Designing a minibinder for the transcriptional regulator MraZ

The target is MraZ from an unclassified member of candidate division Zixibacteria: MTAFKGTYKYSVDEKGRVNIPAKFRKSTSSTTHDVFVLTRGLEGCLFVYPVEEWEKVEEKLKRLEFTQKKTRLFERHLLPNASDAVLDRQGRITIPTNLLEFARIKKEVLILGVLERIEIWDPEIYNQYLASAEKTYEEIAEELFRPEE

The starting binder has 69 residues: SEEVETQLAFIEDEILTLDFEELKSERANYESIAAEYPELAPLVSKLFDAFDNGGSIETAKQALKDFEQ

Here is the predicted structure of the unmutated complex.
């Protein structure tokens, strides 16, 4: 099993710690050191990858054309702000201040399973993101699964 | 106490979402939580009783109910 799914709502404490659901912690490879990689996400969230999934992301990044300005700009936003997040004895990771500020996290967070990664959102930011969508779930599904020529 | 409430919500979520074997596998995690947050020790102790004495997920849910009353 390698795909995260489901939604959890927890709080970040004053030290930036947040619990990771057991279902998500049990989905990672047994060869991990209980280590995740925490990065800037898209649309104002954070991405959290098991180490093995992050390695796949790194391989994809290496295949981008680094001579393009947009590739370098993206990498400069992503990689210097990525950090290892090690589970403590209570199943928590610590979100560094720069990432809390990036995601505008105040206290409560939504923790989403999204296939190969976990996403962490401020609930208000997430609701705003969903409310800004122009297309319904059904319309998006039709576009994504329509055969291309 | 905010931290205590946060950890209680976390344990409650695990009782409501995990099967019993998954819950038992988190024993060390709950032991660590009870050590840091003594207010939760009575709940954790009842969970351990359920783990050790042939309990079930329903036993764990009852322990949660009893703790929150």
């Amino acid at each position: 099993m390698t795909a995260f799914k489901g939604t959890y709502k927890y709080s970040v404490d004053e030290k930036g710690r947040v619990n990771i659901p057991a279902k998500f912690r049990k989905s990672t490879s047994s060869t991990t050191h209980d280590v995740f990689v925490l990065t800037r996400g898209l649309e104002g969230c954070l991405f959290v990858y098991p180490v093995e999934e992050w390695e796949k992301v790194e391989e994809k990044l290496k295949r981008l054309e680094f001579t393009q300005k947009k590739t370098r700009l993206f990498e400069r936003h992503l990689l210097p702000n990525a950090s290892d997040a090690v589970l403590d004895r209570q199943g928590r990771i610590t979100i560094p201040t720069n990432l809390l500020e990036f995601a505008r996290i105040k206290k409560e967070v939504l923790i989403l399973g999204v296939l190969e990664r976990i996403e962490i959102w401020d609930p208000e930011i997430y609701n705003q993101y969903l409310a800004s969508a122009e297309k319904t779930y059904e319309e998006i599904a039709e576009e994504l699964f329509r055969p291309e020529e | 106490s905010e931290e205590v409430e946060t950890q209680l919500a976390f344990i409650e979520d695990e009782i409501l979402t995990l099967d019993f074997e998954e819950l038992k596998s988190e024993r060390a995690n709950y032991e660590s939580i009870a050590a840091e947050y003594p207010e939760l020790a009575p709940l954790v102790s009842k969970l351990f009783d359920a783990f050790d004495n042939g309990g079930s997920i329903e036993t764990a849910k009852q322990a949660l109910k009893d703790f929150e009353q």

The site on the target includes a strand bearing Tyr8, Tyr10 and Ser11, nearby Asn19, a positively charged helix with Ala22, Lys23, Arg25 and Lys26, and loops bearing Gln90 and Lys107. The binder meets it with its first two helices and adjoining loops. All structures here are computed rather than measured, so every effect on binding is a prediction. Each trial is made from, and compared with, the running best, initially the starting binder.

Trial 1. Problem: What happens when binder Asn29, in the second helix, changes to Lys? Solution: The edit is predicted to be harmless, and the running best stays. Asn29 rests against target Gln90, while lysine also reaches target Arg25 and Gly91. Placing a positive charge beside that arginine may cancel the benefit of the extra packing.

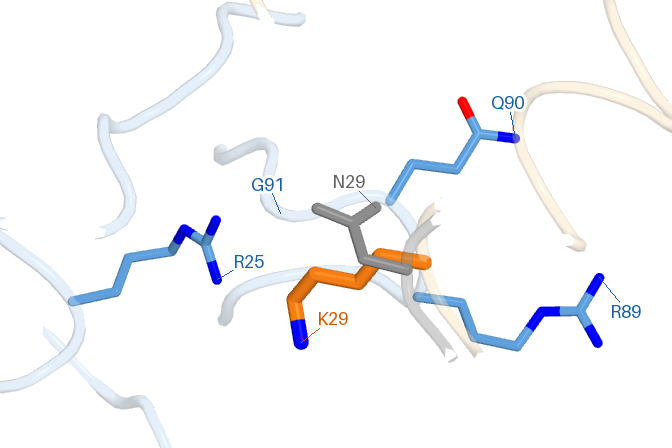
Binder Asn29 to Lys, with the old side chain gray, the new one orange, and target Arg25, Arg89, Gln90 and Gly91 blue. Only one of the repeated predictions is pictured each time, with dashes for its possible hydrogen bonds; the description keeps to bonds found in a majority of the models.

Trial 2. Problem: How does the binder fare with Gln7 to Arg, in the first helix, alongside Asn29 to Lys? Solution: The pair is predicted to be harmful. Arg7 keeps glutamine's hydrogen bond to target Asn19 and adds bonds to target Gln90, but lies against target Arg92. Lys29 again sits near target Arg25. Since Lys29 alone is neutral, repulsion introduced by Arg7 is a likely cause.

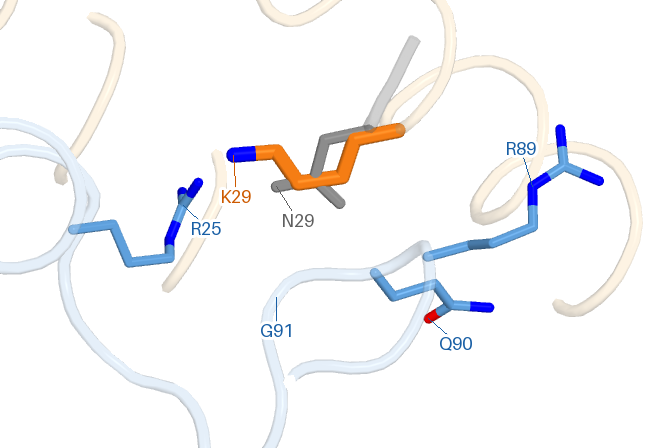
Binder Asn29 to Lys beside target Arg25 and Gln90.

Trial 3. Problem: What follows from binder Glu3 to Tyr, Leu18 to Glu and Glu26 to Phe? Solution: Together they are predicted to be very harmful, and the binder has no reliable modelled placement. Beforehand, Glu3 lies near target Asp13, Leu18 rests on target Ala22 and Lys23, and Glu26 forms salt bridges with target Arg25 and Lys26. Removing a nonpolar side chain and a complementary charge beside that helix could be costly, though no edit is isolated.

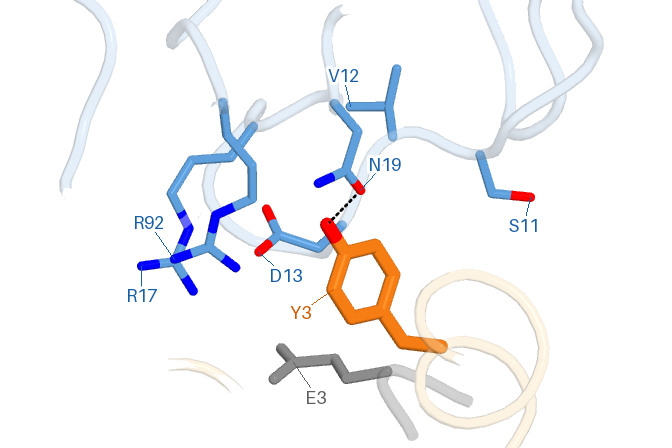
Binder Glu3 to Tyr, with target Ser11, Asp13 and Arg17.

Trial 4. Problem: What do Phe10 to Leu and Glu14 to Lys do in the binder's first helix? Solution: They are predicted to be severely harmful, leaving the binding arrangement uncertain. Phe10 lies against target Tyr10 and Asn19, while Glu14 bonds to the backbone of target Ala22 and pairs with target Arg25. Leucine may cover less surface than the ring, and lysine may repel the arginine.

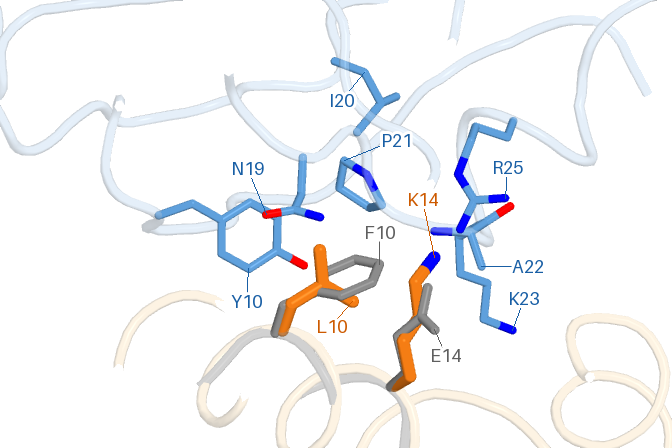
Binder Phe10 to Leu and Glu14 to Lys, laid onto the earlier design's pose, near target Tyr10, Asn19 and Arg25.

Trial 5. Problem: What is the effect of Ser45 to Glu in the binder's third helix? Solution: It is predicted to be harmless and is not kept. Neither side chain makes lasting contact with the target, which probably explains why so little changes.

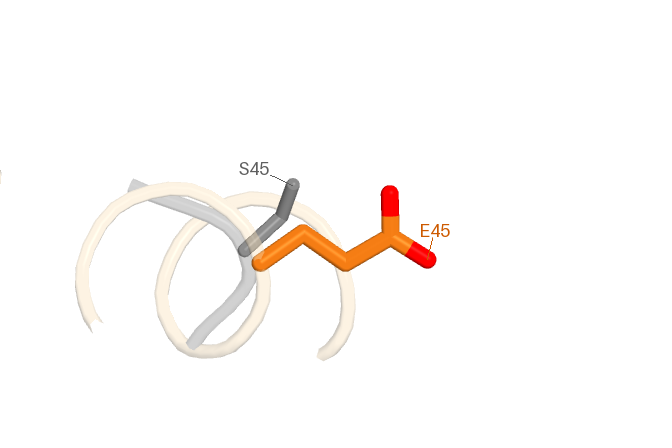
Binder Ser45 to Glu, with no target residue close enough to draw.

Trial 6. Problem: How do binder Thr6 to Ser, Phe10 to Tyr and Glu36 to Asp perform together? Solution: They are predicted to be helpful, and all enter the running best. Where Thr6 only grazes target Ser11, Ser6 nestles against it and hydrogen-bonds to its backbone. Binder Tyr10 retains the ring's packing and adds a hydrogen bond to target Arg25. The shorter Asp36 still bonds to target Gln90 but loses the salt bridge to target Arg92. The new hydrogen bonds may outweigh that loss, though the credit belongs to the set.

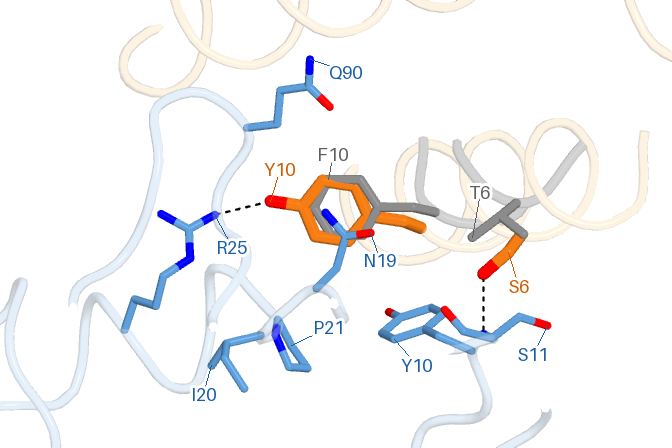
Binder Phe10 to Tyr and Thr6 to Ser beside target Tyr10, Ser11, Asn19 and Arg25.

Trial 7. Problem: What comes of binder Leu18 to Tyr, Ile33 to Val and Asp36 to Glu? Solution: This set is predicted to be harmful. In the loop, Tyr18 keeps leucine's contact with target Ala22 but not those with target Lys23 and Lys26. Positions 33 and 36 both lose steady contact with target Gln90. A looser fit at either patch could account for the result.

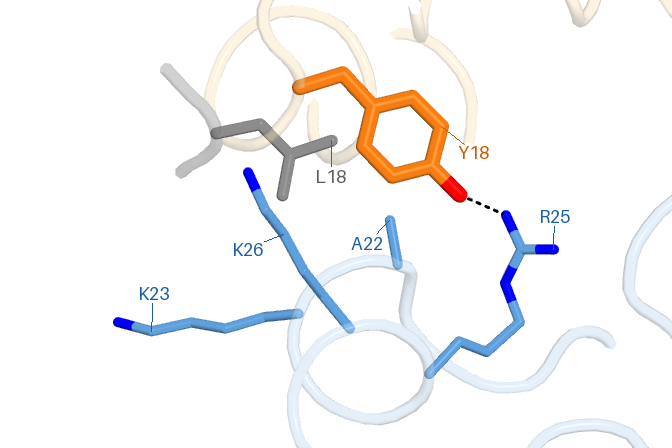
Binder Leu18 to Tyr near target Ala22, Lys23 and Lys26.

Trial 8. Problem: What if the binder's second helix takes Ser25 to Glu and Asp36 to Tyr? Solution: The combination is predicted to be very harmful. Position 25 trades a hydrogen bond to target Lys26 for a salt bridge, and position 36 trades its hydrogen bond to target Gln90 for packing. Farther away, binder Ser6 and Ala9 lose their packing against the target strand. This suggests a shift of the binder, since the local exchanges hardly explain so large a decline.

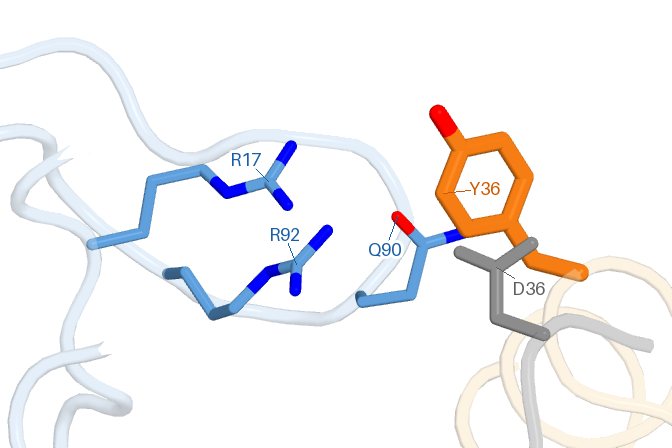
Binder Asp36 to Tyr with target Arg17, Gln90 and Arg92.

Trial 9. Problem: How does the binder respond to Thr17 to Gly and Ile33 to Ser? Solution: These edits are predicted to be harmful. Thr17 only brushes the target, whereas Gly17 makes a backbone hydrogen bond to target Lys23. Ser33 gives up most of isoleucine's contact with target Gln90. That loss, or glycine's tendency to loosen a helix, may outweigh the new bond.

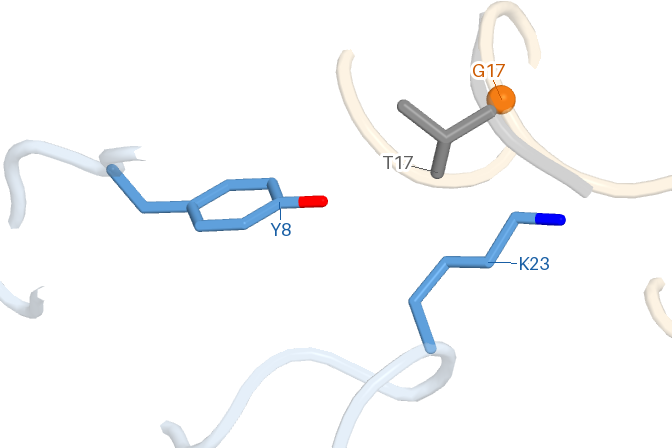
Binder Thr17 to Gly near target Tyr8 and Lys23.

Trial 10. Problem: What does Leu18 to Ile do in the binder's loop? Solution: The swap is predicted to be harmful. Leucine touches target Ala22, Lys23 and Lys26, but isoleucine reaches only the alanine. The two side chains are equal in size, so shape probably matters here: branching nearer the backbone may keep isoleucine from the lysines.

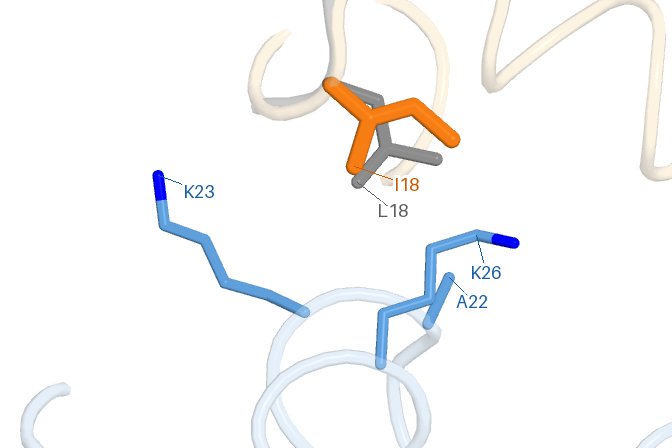
Binder Leu18 to Ile beside target Ala22, Lys23 and Lys26.

Trial 11. Problem: What results from binder Tyr10 to Asn, Leu18 to Phe and Tyr37 to Met? Solution: The trio is predicted to be severely harmful, and no dependable complex emerges. Asparagine removes the ring that lies on target Tyr10 and Asn19, and phenylalanine adds bulk where leucine fits the target helix. Either seems a likelier cause than replacing Tyr37, which only skims target Gln90 and Arg92.

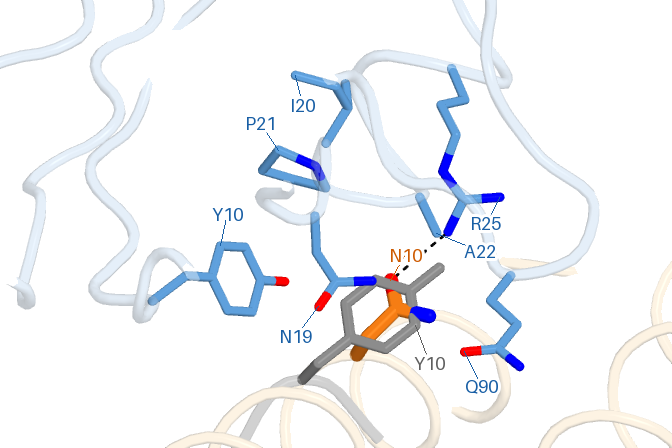
Binder Tyr10 to Asn with target Tyr10, Asn19 and Arg25.

Trial 12. Problem: How does binder Asn29 to Lys fare in the present running best? Solution: Here it is predicted to be helpful, and it is carried forward. Lysine keeps the contact with target Gln90 and again approaches target Arg25. Binder Tyr10 switches from that arginine to target Ile20, packing against it and bonding to its backbone, while binder Glu14 loses its salt bridge. These mixed changes do not clearly explain the gain, but comparison with trial 1 shows that an edit's effect can depend on the surrounding sequence.

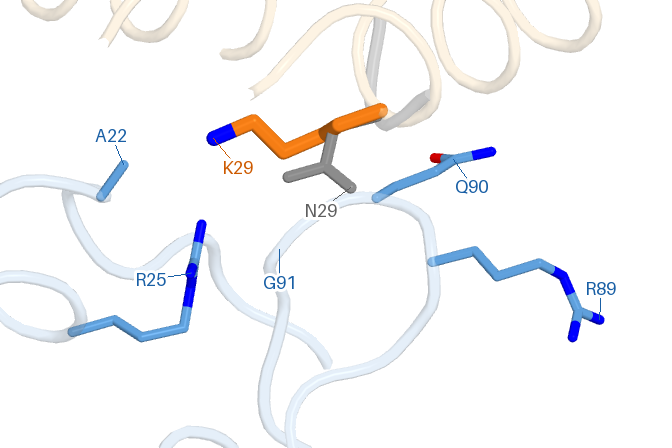
Binder Asn29 to Lys among target Ala22, Arg25 and Gln90.

Trial 13. Problem: What happens with Glu22 to Lys in the binder's second helix? Solution: This is predicted to be very harmful. Glu22 forms a salt bridge with target Lys23 and leans on target Lys26, whereas Lys22 holds no steady contact. Binder Tyr10 also returns from target Ile20 to target Arg25. Repulsion from the target's lysines is a plausible cause.

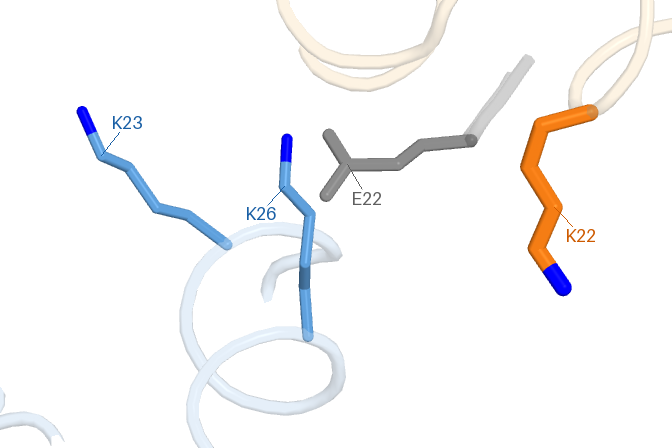
Binder Glu22 to Lys with target Lys23 and Lys26.

Trial 14. Problem: What happens with binder Glu22 to Ala? Solution: Alanine is predicted to be harmless, and the running best keeps Glu22. The contacts from this position to target Lys23 and Lys26 vanish here too. The salt bridge thus seems dispensable, and the damage in trial 13 more likely comes from adding a positive charge.

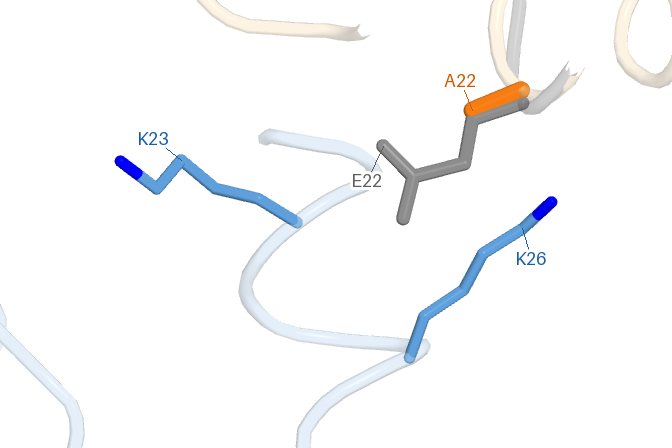
Binder Glu22 to Ala with target Lys23 and Lys26.

Trial 15. Problem: What do Glu3 to Met and Thr17 to Tyr do at opposite ends of the binder's first helix? Solution: They are predicted to be helpful, and both join the running best. Met3 removes a negative charge beside target Asp13 and extends its packing to target Ser11 and Lys107. Tyr17 lies across target Ala22, Lys23 and Lys26, where threonine scarcely reaches. Binder Tyr10 and Glu14 also regain their links to target Arg25. Reduced repulsion and broader packing may both contribute.

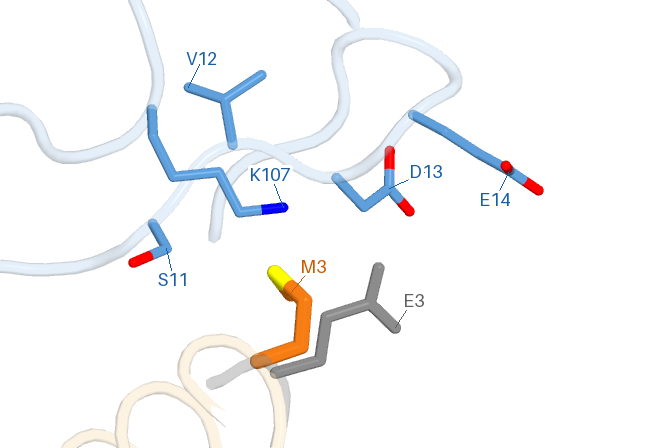
Binder Glu3 to Met beside target Ser11, Asp13 and Lys107.

Trial 16. Problem: How do binder Met3 to Glu, Asp13 to Glu and Glu14 to Ala play out? Solution: As a group they are predicted to be very harmful. Glu3 pairs with target Lys107 but puts an acid back beside target Asp13. The longer binder Glu13 leaves target Tyr10 for the backbone of target Ala22 and Lys23. Ala14 loses glutamate's bonds to target Ala22 and Arg25. The new polar contacts apparently cannot replace the old arrangement.

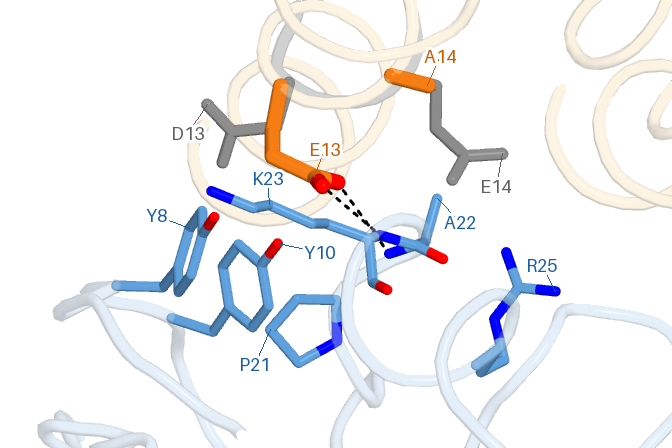
Binder Asp13 to Glu and Glu14 to Ala near target Tyr8, Tyr10, Ala22 and Arg25.

Trial 17. Problem: What is the outcome of binder Gln7 to Ser with Glu22 to Leu? Solution: The pair is predicted to be severely harmful. The shorter Ser7 loses the hydrogen bond to target Asn19, and Leu22 replaces a salt bridge to target Lys26 with packing. Binder Tyr10 and Glu14 also lose hydrogen bonds. Because position 22 tolerates alanine in an earlier design, suspicion falls on Ser7, although it is not tested alone.

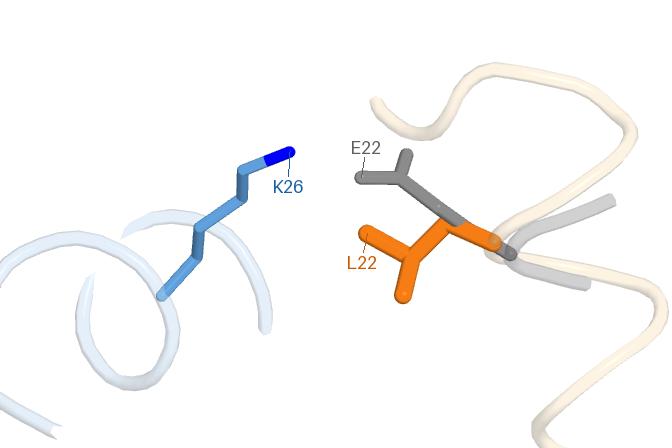
Binder Glu22 to Leu beside target Lys26.

Trial 18. Problem: What follows from binder Ser6 to Asp, Ala9 to Ser and Tyr17 to Phe? Solution: These edits are predicted to be very harmful. Asp6 keeps serine's contacts and adds a hydrogen bond to target Asn19, but Ser9 loses most of alanine's packing against target Tyr10. Phe17, lacking the hydroxyl, leaves the target helix for target Tyr8, and binder Met3 parts from target Ser11 and Lys107. The lost packing probably outweighs the added bonding.

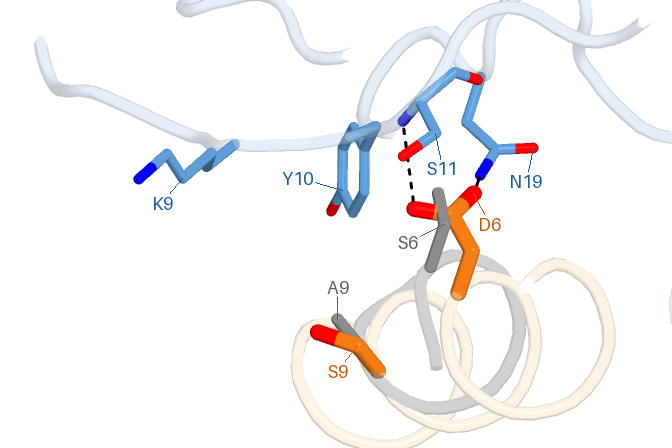
Binder Ser6 to Asp and Ala9 to Ser near target Tyr10, Ser11 and Asn19.

The overall best design comes from trial 15: SEMVESQLAYIEDEILYLDFEELKSERAKYESIAADYPELAPLVSKLFDAFDNGGSIETAKQALKDFEQ

It carries Glu3 to Met, Thr6 to Ser, Phe10 to Tyr, Thr17 to Tyr, Asn29 to Lys and Glu36 to Asp. It is predicted to bind far better than the starting binder, and its interface is modelled with confidence.

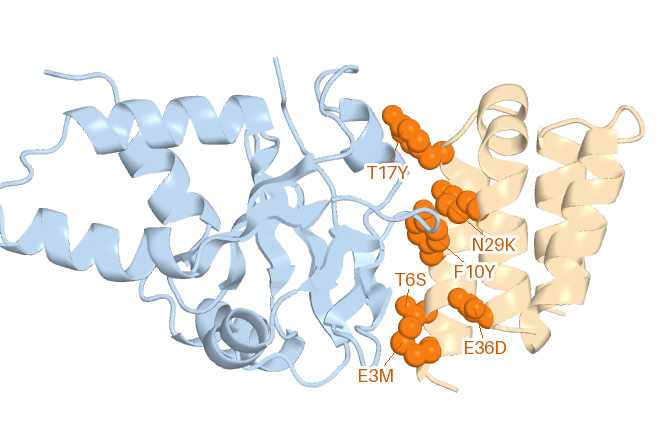
The whole final complex, with the target pale blue, the binder pale orange and side chains that differ from the start as orange spheres.

For this target, the predictions favor a first helix that combines close packing with well-placed polar groups. Uncharged Met3 sits beside target Asp13, small Ser6 and Ala9 fit against the target strand, and Gln7 reaches target Asn19. Binder Tyr10 and Asp13 both meet target Tyr10, acidic Glu14 pairs with target Arg25, and Tyr17 covers the target's basic helix. Beyond the first helix, they favor leucine at binder position 18, with Lys29, polar Ser32, nonpolar Ile33 and short, acidic Asp36 gathered around target Gln90. Most of these preferences rest on grouped edits or modelled contacts, and the benefit of Lys29 depends on its context.

The predictions disfavor positive charge at binder position 22, where glutamate or alanine serves, and probably at positions 7 and 14, which also face basic target residues. They count against reshaping Leu18 and against combinations that remove the ring at position 10 or shorten Gln7, Glu14 or Ile33. Above all, they favor preserving the existing fit over gaining a hydrogen bond or salt bridge at its expense.